User: Which surface does the binder cover on this bacterial Pleckstrin homology domain-containing protein from Flavobacterium?

Target: MRSVYEITVTKKGIKRKTLTSSKEEFIPYSSVLKVQTERIQGSYSDAGQITTGYFESTVFLENGTELLISPDHFENYHEIIVAIRSNVTN

Starting minibinder: DEVLVTARDEAGETSRVTVNGKTLELPAMENFAREIEDFLRKYSSRSDLLAFAKGQPPRKRRIVLEYKDELLALAQ

This is the structural model for those sequences.
């Protein structure tokens, strides 16, 4: 149910608007515990490598919730992650 | 507040895939539609298409599987 939303990365934090419920949430960078990125392995056929794989990122929050950022939902996944990481100290 | 980047989930987006002069509308992001076109220009077998689907995240995989027969027809 929670797979449809808009993310706005600002200098102060991350705004998340859930498109199906009108709910809007602001996530200050101070509440971010870590940003974890996972590589998903590509696929093969008899013809060889068919896909090269992709990355997904999870933003872990102090309140125990998570924000999944995936190329499945956002064409500009890489821009989102670069912006978030630049404002969150690793 | 200065906005650095905005990203929207593509719910409701459709794009056209054109291969071999044939066009199919898909409920897919523009970049993914281009990726499908590139794939179908190189590969035409069912097993290759199934591997392509397997290598996608869940939403994209569902799209490829749902339109599997139509996509294979474009590659002919």
């Amino acid at each position: 149910m929670r797979s449809v939303y808009e993310i706005t990365v600002t200098k102060k934090g991350i705004k998340r608007k859930t498109l199906t419920s009108s709910k809007e949430e602001f996530i200050p960078y101070s509440s971010v515990l870590k940003v974890q990125t996972e590589r998903i392995q590509g696929s093969y056929s008899d013809a060889g490598q068919i896909t090269t794989g992709y990355f997904e990122s999870t933003v872990f929050l102090e309140n125990g919730t998570e924000l999944l950022i995936s190329p499945d939902h956002f064409e500009n996944y890489h821009e989102i992650i670069v912006a978030i990481r630049s404002n969150v100290t690793n | 507040d200065e906005v650095l980047v905005t990203a929207r989930d593509e719910a409701g987006e459709t794009s056209r895939v054109t291969v071999n002069g044939k066009t199919l509308e898909l409920p897919a992001m523009e970049n993914f539609a281009r990726e499908i076109e590139d794939f179908l220009r190189k590969y035409s077998s069912r097993s290759d298409l199934l591997a392509f689907a397997k290598g996608q995240p869940p939403r994209k995989r569902r799209i490829v599987l749902e339109y599997k027969d139509e996509l294979l027809a474009l590659a002919q």

Advisor: The binder's first strand pairs with the target strand around Ile7 and Val9, beside the target helix bearing Ile80. Its helices and loops cover two target loop regions, Ser43 to Thr51 and Pro71 to Asn76. All structures and binding outcomes here are computed, with no measured affinities behind them.

User: In the binder, what about isoleucine in place of Val5, valine in place of Pro57 and histidine in place of Arg59?

Advisor: This variant is predicted to be very harmful, leaving no reliable pose. In the parent sequence, Val5 rests against target Val9 and Ile80, Pro57 against target Tyr54 and Asp72, and Arg59 against target His73. Any of the edits could be responsible.

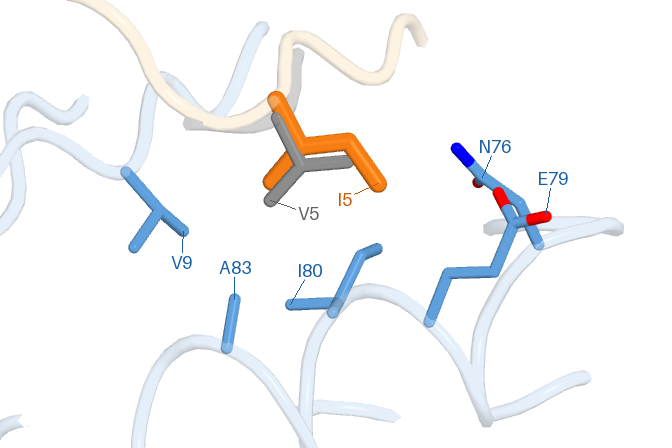
Isoleucine in place of Val5 near target Val9 and Ile80, with the old side chain gray, the new orange and the target blue. Only one of the repeated predictions is pictured each time, with dashes for its possible hydrogen bonds; the description keeps to bonds found in a majority of the models.

User: And isoleucine in place of Glu2, with alanine in place of Glu10?

Advisor: The pair is computed to be favorable and becomes the parent sequence. Ile2 keeps the contacts with target Lys11. Glu10 sits near target Glu75, so alanine plausibly relieves repulsion, and its backbone hydrogen-bonds to target His73. Binder Arg8 gains a salt bridge to target Glu6, though binder Asp1 loses one to target Lys12 and binder Glu13 now approaches that same Glu75. Neither edit can be credited alone.

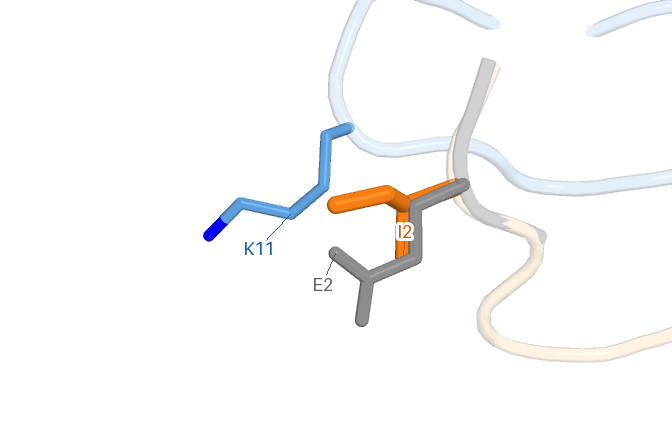
Isoleucine in place of Glu2, beside target Lys11.

User: How about leucine in place of both Ala7 and Ala11, and phenylalanine in place of Pro58?

Advisor: They are computed to be strongly unfavorable. Leu7 keeps its strand pairing but trades target Ile80 for Asn76, suggesting a poor fit where alanine nestles. Leu11 still only grazes target Val4. Phe58 gains a backbone hydrogen bond to target Asp72, while binder Lys60 stops packing there.

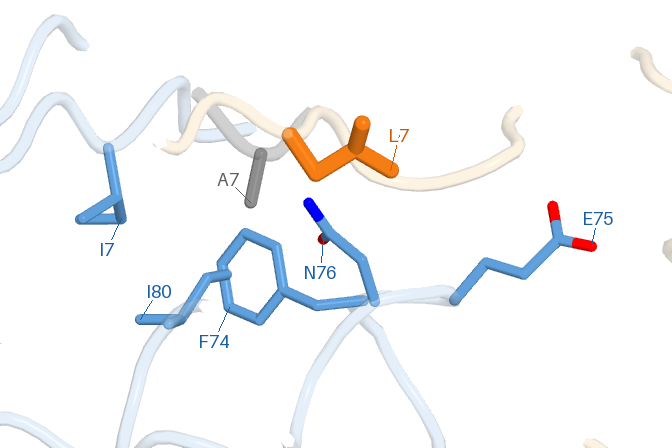
Leucine in place of Ala7, with target Ile7, Phe74, Asn76 and Ile80.

User: What about serine in place of Ala7, glutamine in place of Arg8 and proline in place of Asp48?

Advisor: The prediction is very harmful. The strand appears to slip out of register: binder Asp1 replaces Ile2 opposite target Lys11, Ser7 loses its pairing, and Gln8 pairs with target Tyr5, giving up the salt bridge. Pro48 lacks aspartate's hydrogen bond to target Ser45.

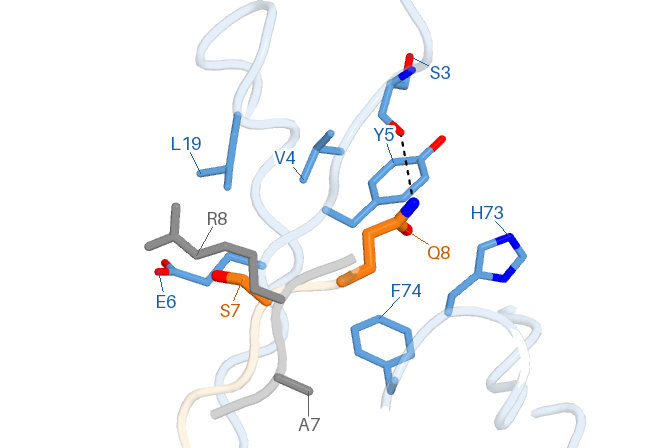
Glutamine in place of Arg8 and serine in place of Ala7, near target Tyr5, Glu6 and Phe74.

User: Alanine in place of Val5, with aspartate in place of Arg59?

Advisor: That is computed to be highly unfavorable, with no dependable complex. Alanine offers less nonpolar surface to target Ile80, and aspartate could repel target Asp72.

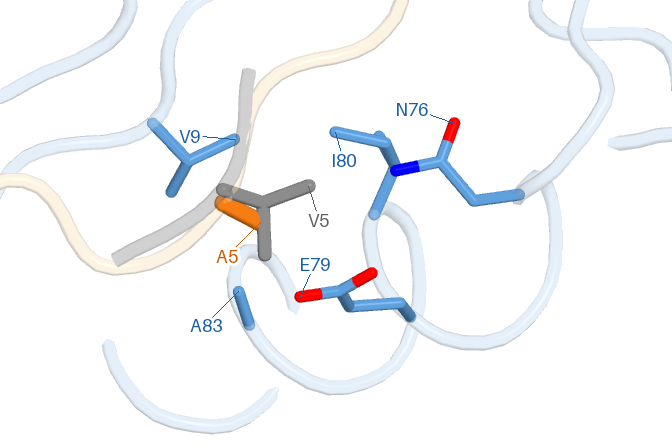
Alanine in place of Val5, near target Val9, Glu79 and Ile80.

User: What do tyrosine in place of Ala7 and tryptophan in place of Gln56 do?

Advisor: They are predicted to be very harmful, and the binder finds no convincing placement. Gln56 only brushes target Thr51 and Tyr54, whereas Ala7 lies against target Phe74 and Ile80, so crowding by tyrosine is a reasonable suspicion.

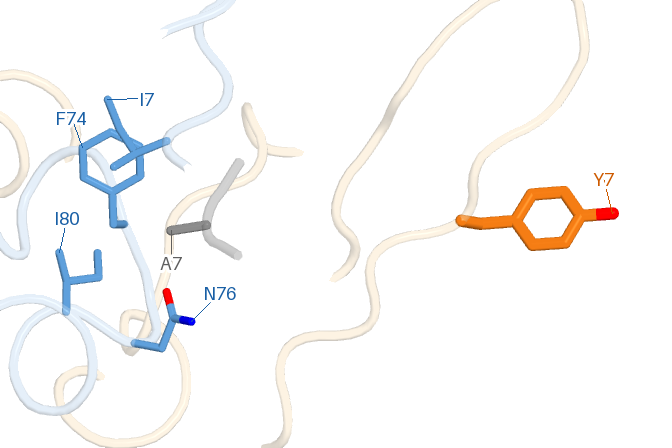
Tyrosine in place of Ala7, overlaid on the parent pose with target Phe74 and Ile80.

User: And serine in place of both Asp48 and Pro57, with asparagine in place of Arg59?

Advisor: A strongly unfavorable result is computed, without a trustworthy pose. The edits put at risk Asp48's hydrogen bond to target Ser45, Pro57's packing on target Tyr54, and Arg59's hydrogen bond to target His73.

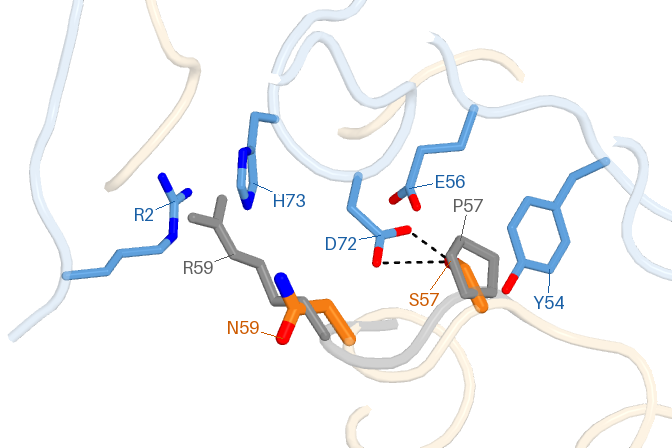
Asparagine in place of Arg59 and serine in place of Pro57, near target Tyr54, Asp72 and His73.

User: How about tryptophan in place of Leu4 and aspartate in place of Tyr43?

Advisor: This is predicted to be severely harmful, and the pose becomes uncertain. Leu4 lies along target Val9 to Lys11, where tryptophan may be too bulky. Tyr43 covers target Ala47 and Ile50, a nonpolar patch ill suited to a charge.

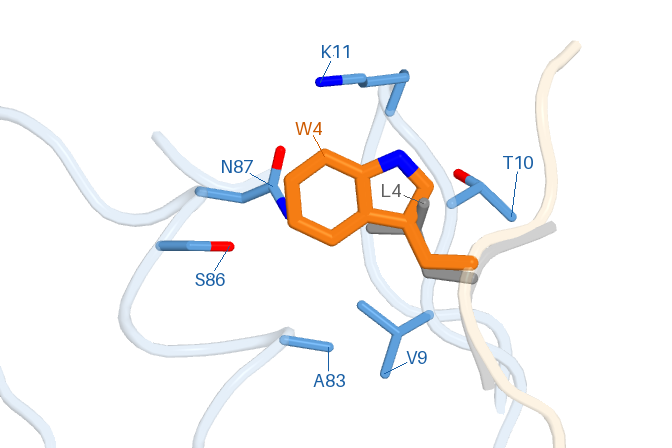
Tryptophan in place of Leu4, with target Val9, Thr10 and Lys11.

User: Tyrosine in place of Gly55 and arginine in place of Pro58?

Advisor: Together they are computed to be very unfavorable. Both original residues make little contact. Tyr55 reaches target Ser43, but binder Ala51 loses its hold on target Ser43 and Ile50, perhaps pushed away by the ring. Arg58 brings a like charge near target Arg2.

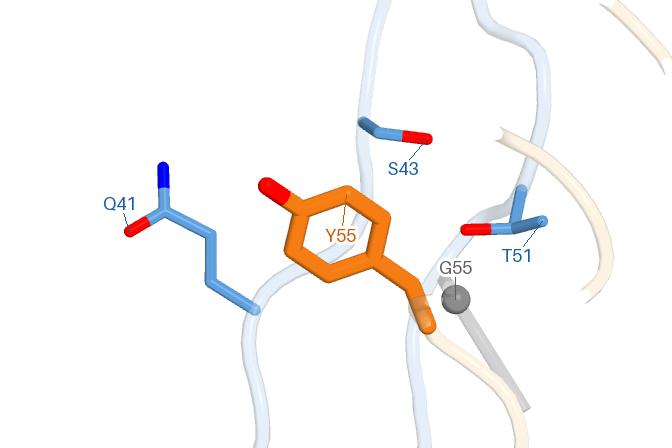
Tyrosine in place of Gly55, near target Gln41, Ser43 and Thr51.

User: What about proline in place of Asp1, glutamine in place of Tyr43 and phenylalanine in place of Arg59?

Advisor: The combination is predicted to be highly harmful. Gln43 loses target Ile50, and Phe59 loses target His73 while keeping the backbone bond to Asp72. Pro1 drifts from target Lys12 toward Ser86 and Asn87, and binder Ile2 unpairs from target Lys11, suggesting a frayed strand end.

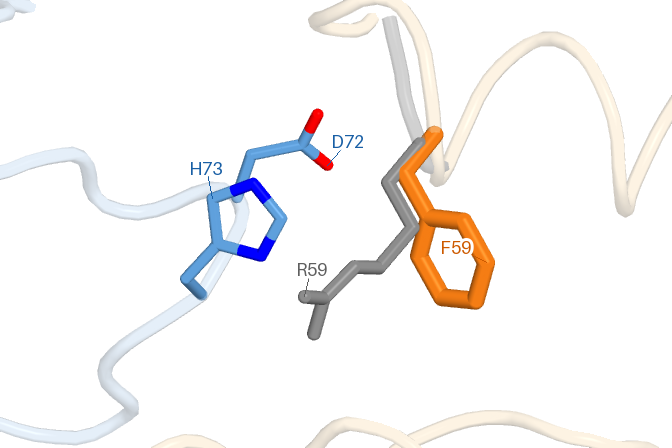
Phenylalanine in place of Arg59, beside target Asp72 and His73.

User: And methionine in place of Ile2, with leucine in place of Met29?

Advisor: This variant is computed to be unfavorable. Met2 keeps the contacts with target Lys11, while Leu29 touches target Glu75 but no longer His73. Leucine's shorter reach may matter, though the contacts explain little.

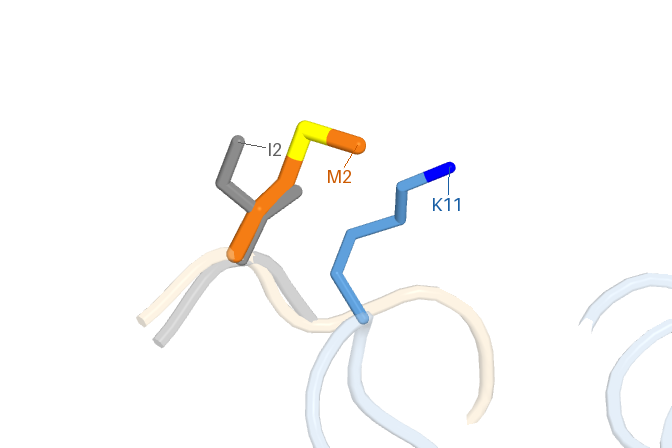
Methionine in place of Ile2, beside target Lys11.

User: How do glutamate in place of Ile2, alanine in place of Asp9 and histidine in place of Tyr43 fare?

Advisor: They are predicted to be very harmful, yielding no credible pose. Glu2 restores the starting residue. Alanine cannot supply Asp9's hydrogen bond to target His73, and histidine offers a smaller, more polar ring to target Ile50.

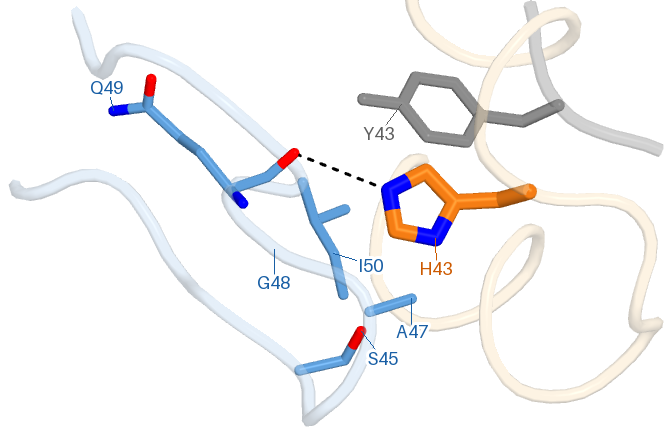
Histidine in place of Tyr43, near target Ala47 and Ile50.

User: Isoleucine in place of Val5, glutamate in place of Arg8 and methionine in place of Phe52?

Advisor: The computed effect is strongly unfavorable, with the placement unresolved. Glu8 would face target Glu6 with a like charge where arginine forms a salt bridge. Methionine removes the ring lying on target Ile50 and Thr51, and isoleucine adds bulk beside target Ile80.

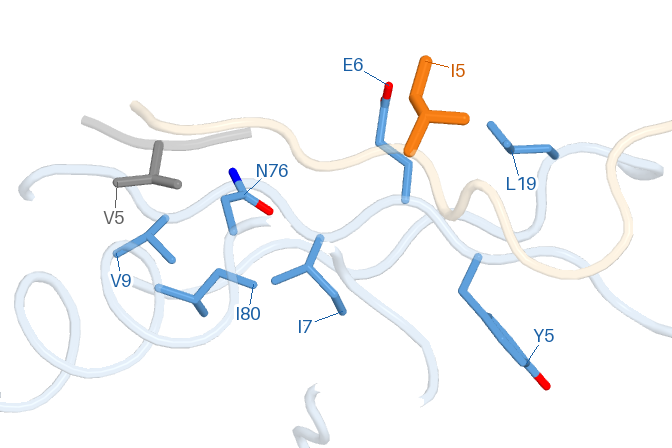
Isoleucine in place of Val5, overlaid on the parent pose with target Ile7, Val9 and Ile80.

User: What about aspartate in place of Val5, asparagine in place of Asp48 and valine in place of Phe52?

Advisor: These are predicted to be severely harmful, and no clear pose emerges. Asp5 would put a negative charge against target Glu79 and Ile80. The other edits alter two residues that pack on target Ile50.

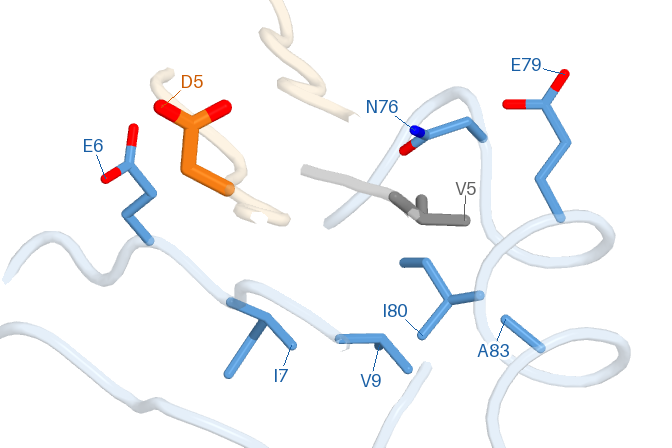
Aspartate in place of Val5, overlaid on the parent pose with target Glu79 and Ile80.

User: And phenylalanine in place of Val5, with isoleucine in place of Gly55?

Advisor: That pair is computed to be very unfavorable, lacking a reliable fit. Both add bulk, one beside target Ile80 and the other near target Ser43 and Thr51, so crowding is possible at either.

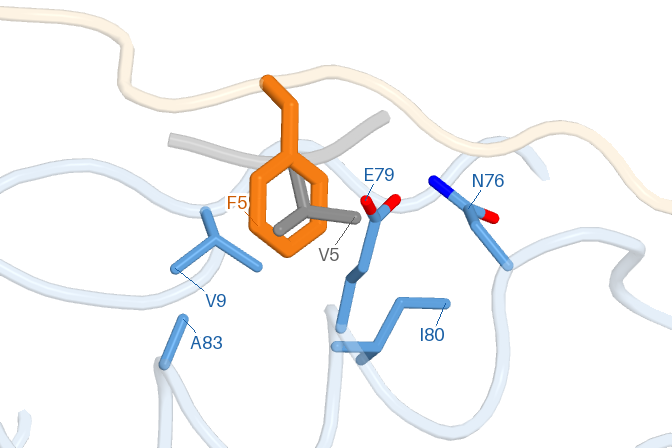
Phenylalanine in place of Val5, near target Val9, Glu79 and Ile80.

User: How about glutamate in place of Val3, glycine in place of Glu30 and valine in place of Arg59?

Advisor: This variant is predicted to be helpful and becomes the parent sequence. Glu3 keeps packing on target Thr8 and adds a salt bridge to target Lys15. Gly30 gives up a backbone bond to target Glu75 but removes a nearby negative charge. Val59 packs on target Asp72, keeps the backbone bond there and drops the like charge near target Arg2, although it and binder Asp9 lose target His73. Better charge matching may explain the gain, but no edit is isolated.

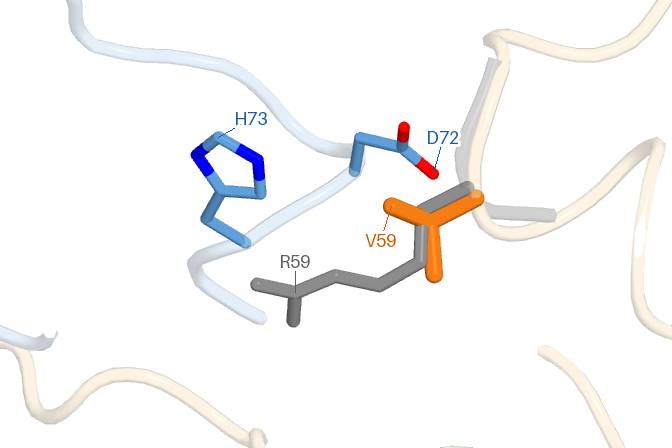
Valine in place of Arg59, beside target Asp72 and His73.

User: Serine in place of Pro57 and asparagine in place of Val59?

Advisor: They are computed to be unfavorable. Each adds a hydrogen bond to target Asp72, yet binder Lys60 stops packing there and binder Asp48 stops packing on target Ile50. Proline's rigidity may be worth more than exposed hydrogen bonds, which compete with water.

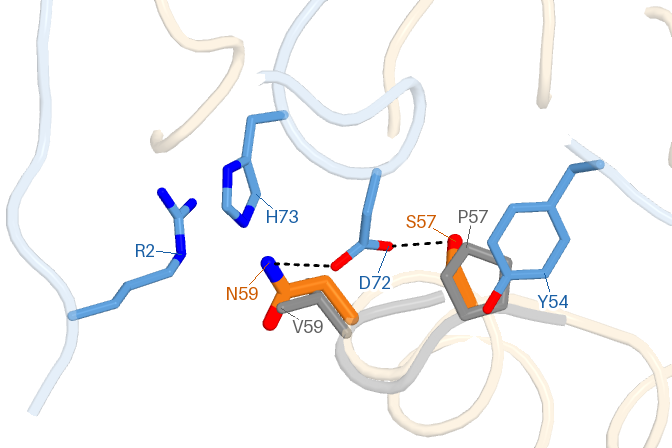
Asparagine in place of Val59 and serine in place of Pro57, near target Tyr54 and Asp72.

User: What about tyrosine in place of both Val5 and Asp9?

Advisor: The predicted effect is very harmful. Tyr5 touches target Glu79 instead of Ile80, and Tyr9 forfeits aspartate's salt bridge to target Arg2. Both keep their backbone pairing, but binder Ile2 leaves target Lys11, as though the rings lever the strand's end away.

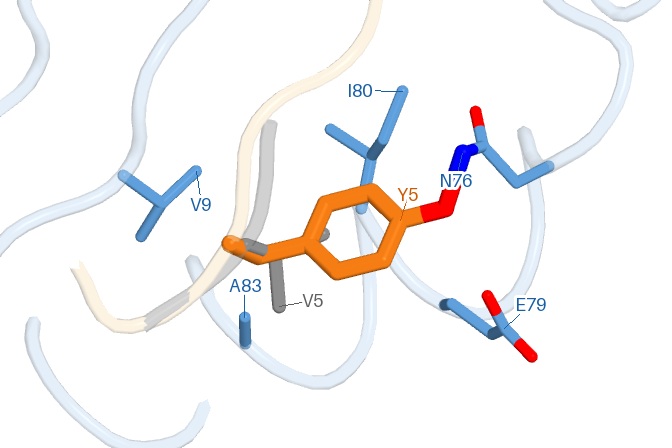
Tyrosine in place of Val5, near target Val9, Glu79 and Ile80.

User: And tyrosine in place of Asp1, with methionine in place of Pro57?

Advisor: This is computed to be strongly unfavorable. Tyr1 reaches target Phe26 but loses hydrogen bonds to target Thr10 and Lys12. Met57 adds target Glu56 and Pro71 to its neighbors. The lost bonds or a looser binder loop may outweigh the extra packing.

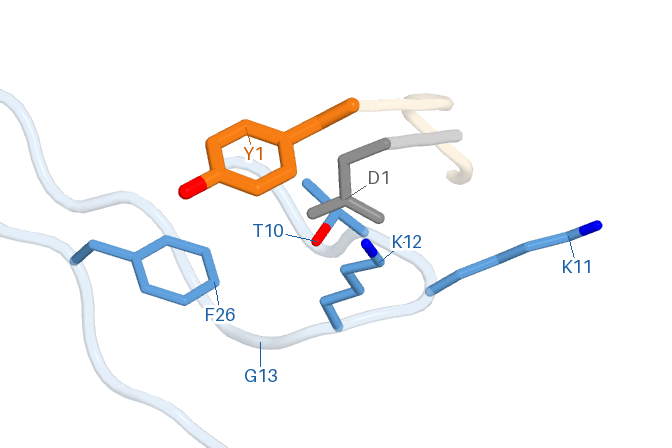
Tyrosine in place of Asp1, with target Thr10, Lys12 and Phe26.

User: Which design comes out best, and what does this target want?

Advisor: The best carries Ile2, Glu3, Ala10, Gly30 and Val59, and is predicted to be far more favorable than the start, with a confidently modelled interface.

Final minibinder: DIELVTARDAAGETSRVTVNGKTLELPAMGNFAREIEDFLRKYSSRSDLLAFAKGQPPVKRRIVLEYKDELLALAQ

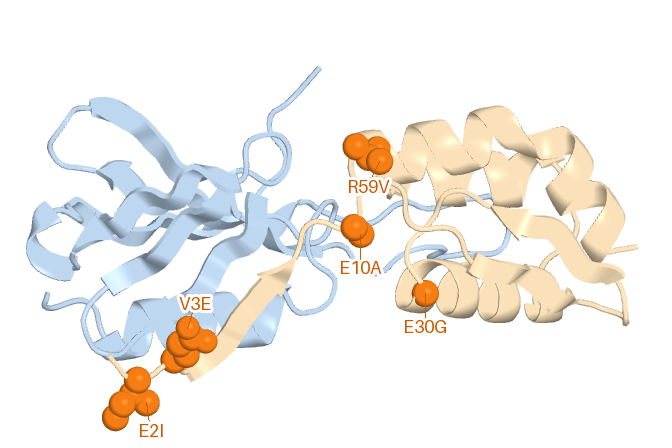
The whole final complex, with the target pale blue, the binder pale orange and side chains differing from the start as orange spheres.

The predictions favor a binder strand paired in register with target Tyr5 to Lys11. It carries Leu4 along target Val9, and compact, nonpolar Val5 and Ala7 against target Ile80. Every variant changing those three fares much worse, though always alongside other edits.

Around that strand, they favor complementary charges: binder Glu3, Arg8 and Asp9 meet target Lys15, Glu6 and Arg2, while binder Asp1 hydrogen-bonds to target Thr10. On the loops, they favor aromatic binder Phe39, Tyr43 and Phe52 over target Ile50, binder Asp48 at target Ser45, and binder Pro57 and Val59 by target Asp72.

They argue against added bulk at binder positions 5, 7 and 55, small polar residues at 43, like charges near target Glu6, Glu75 or Arg2, and new contacts gained at the expense of the strand pairing.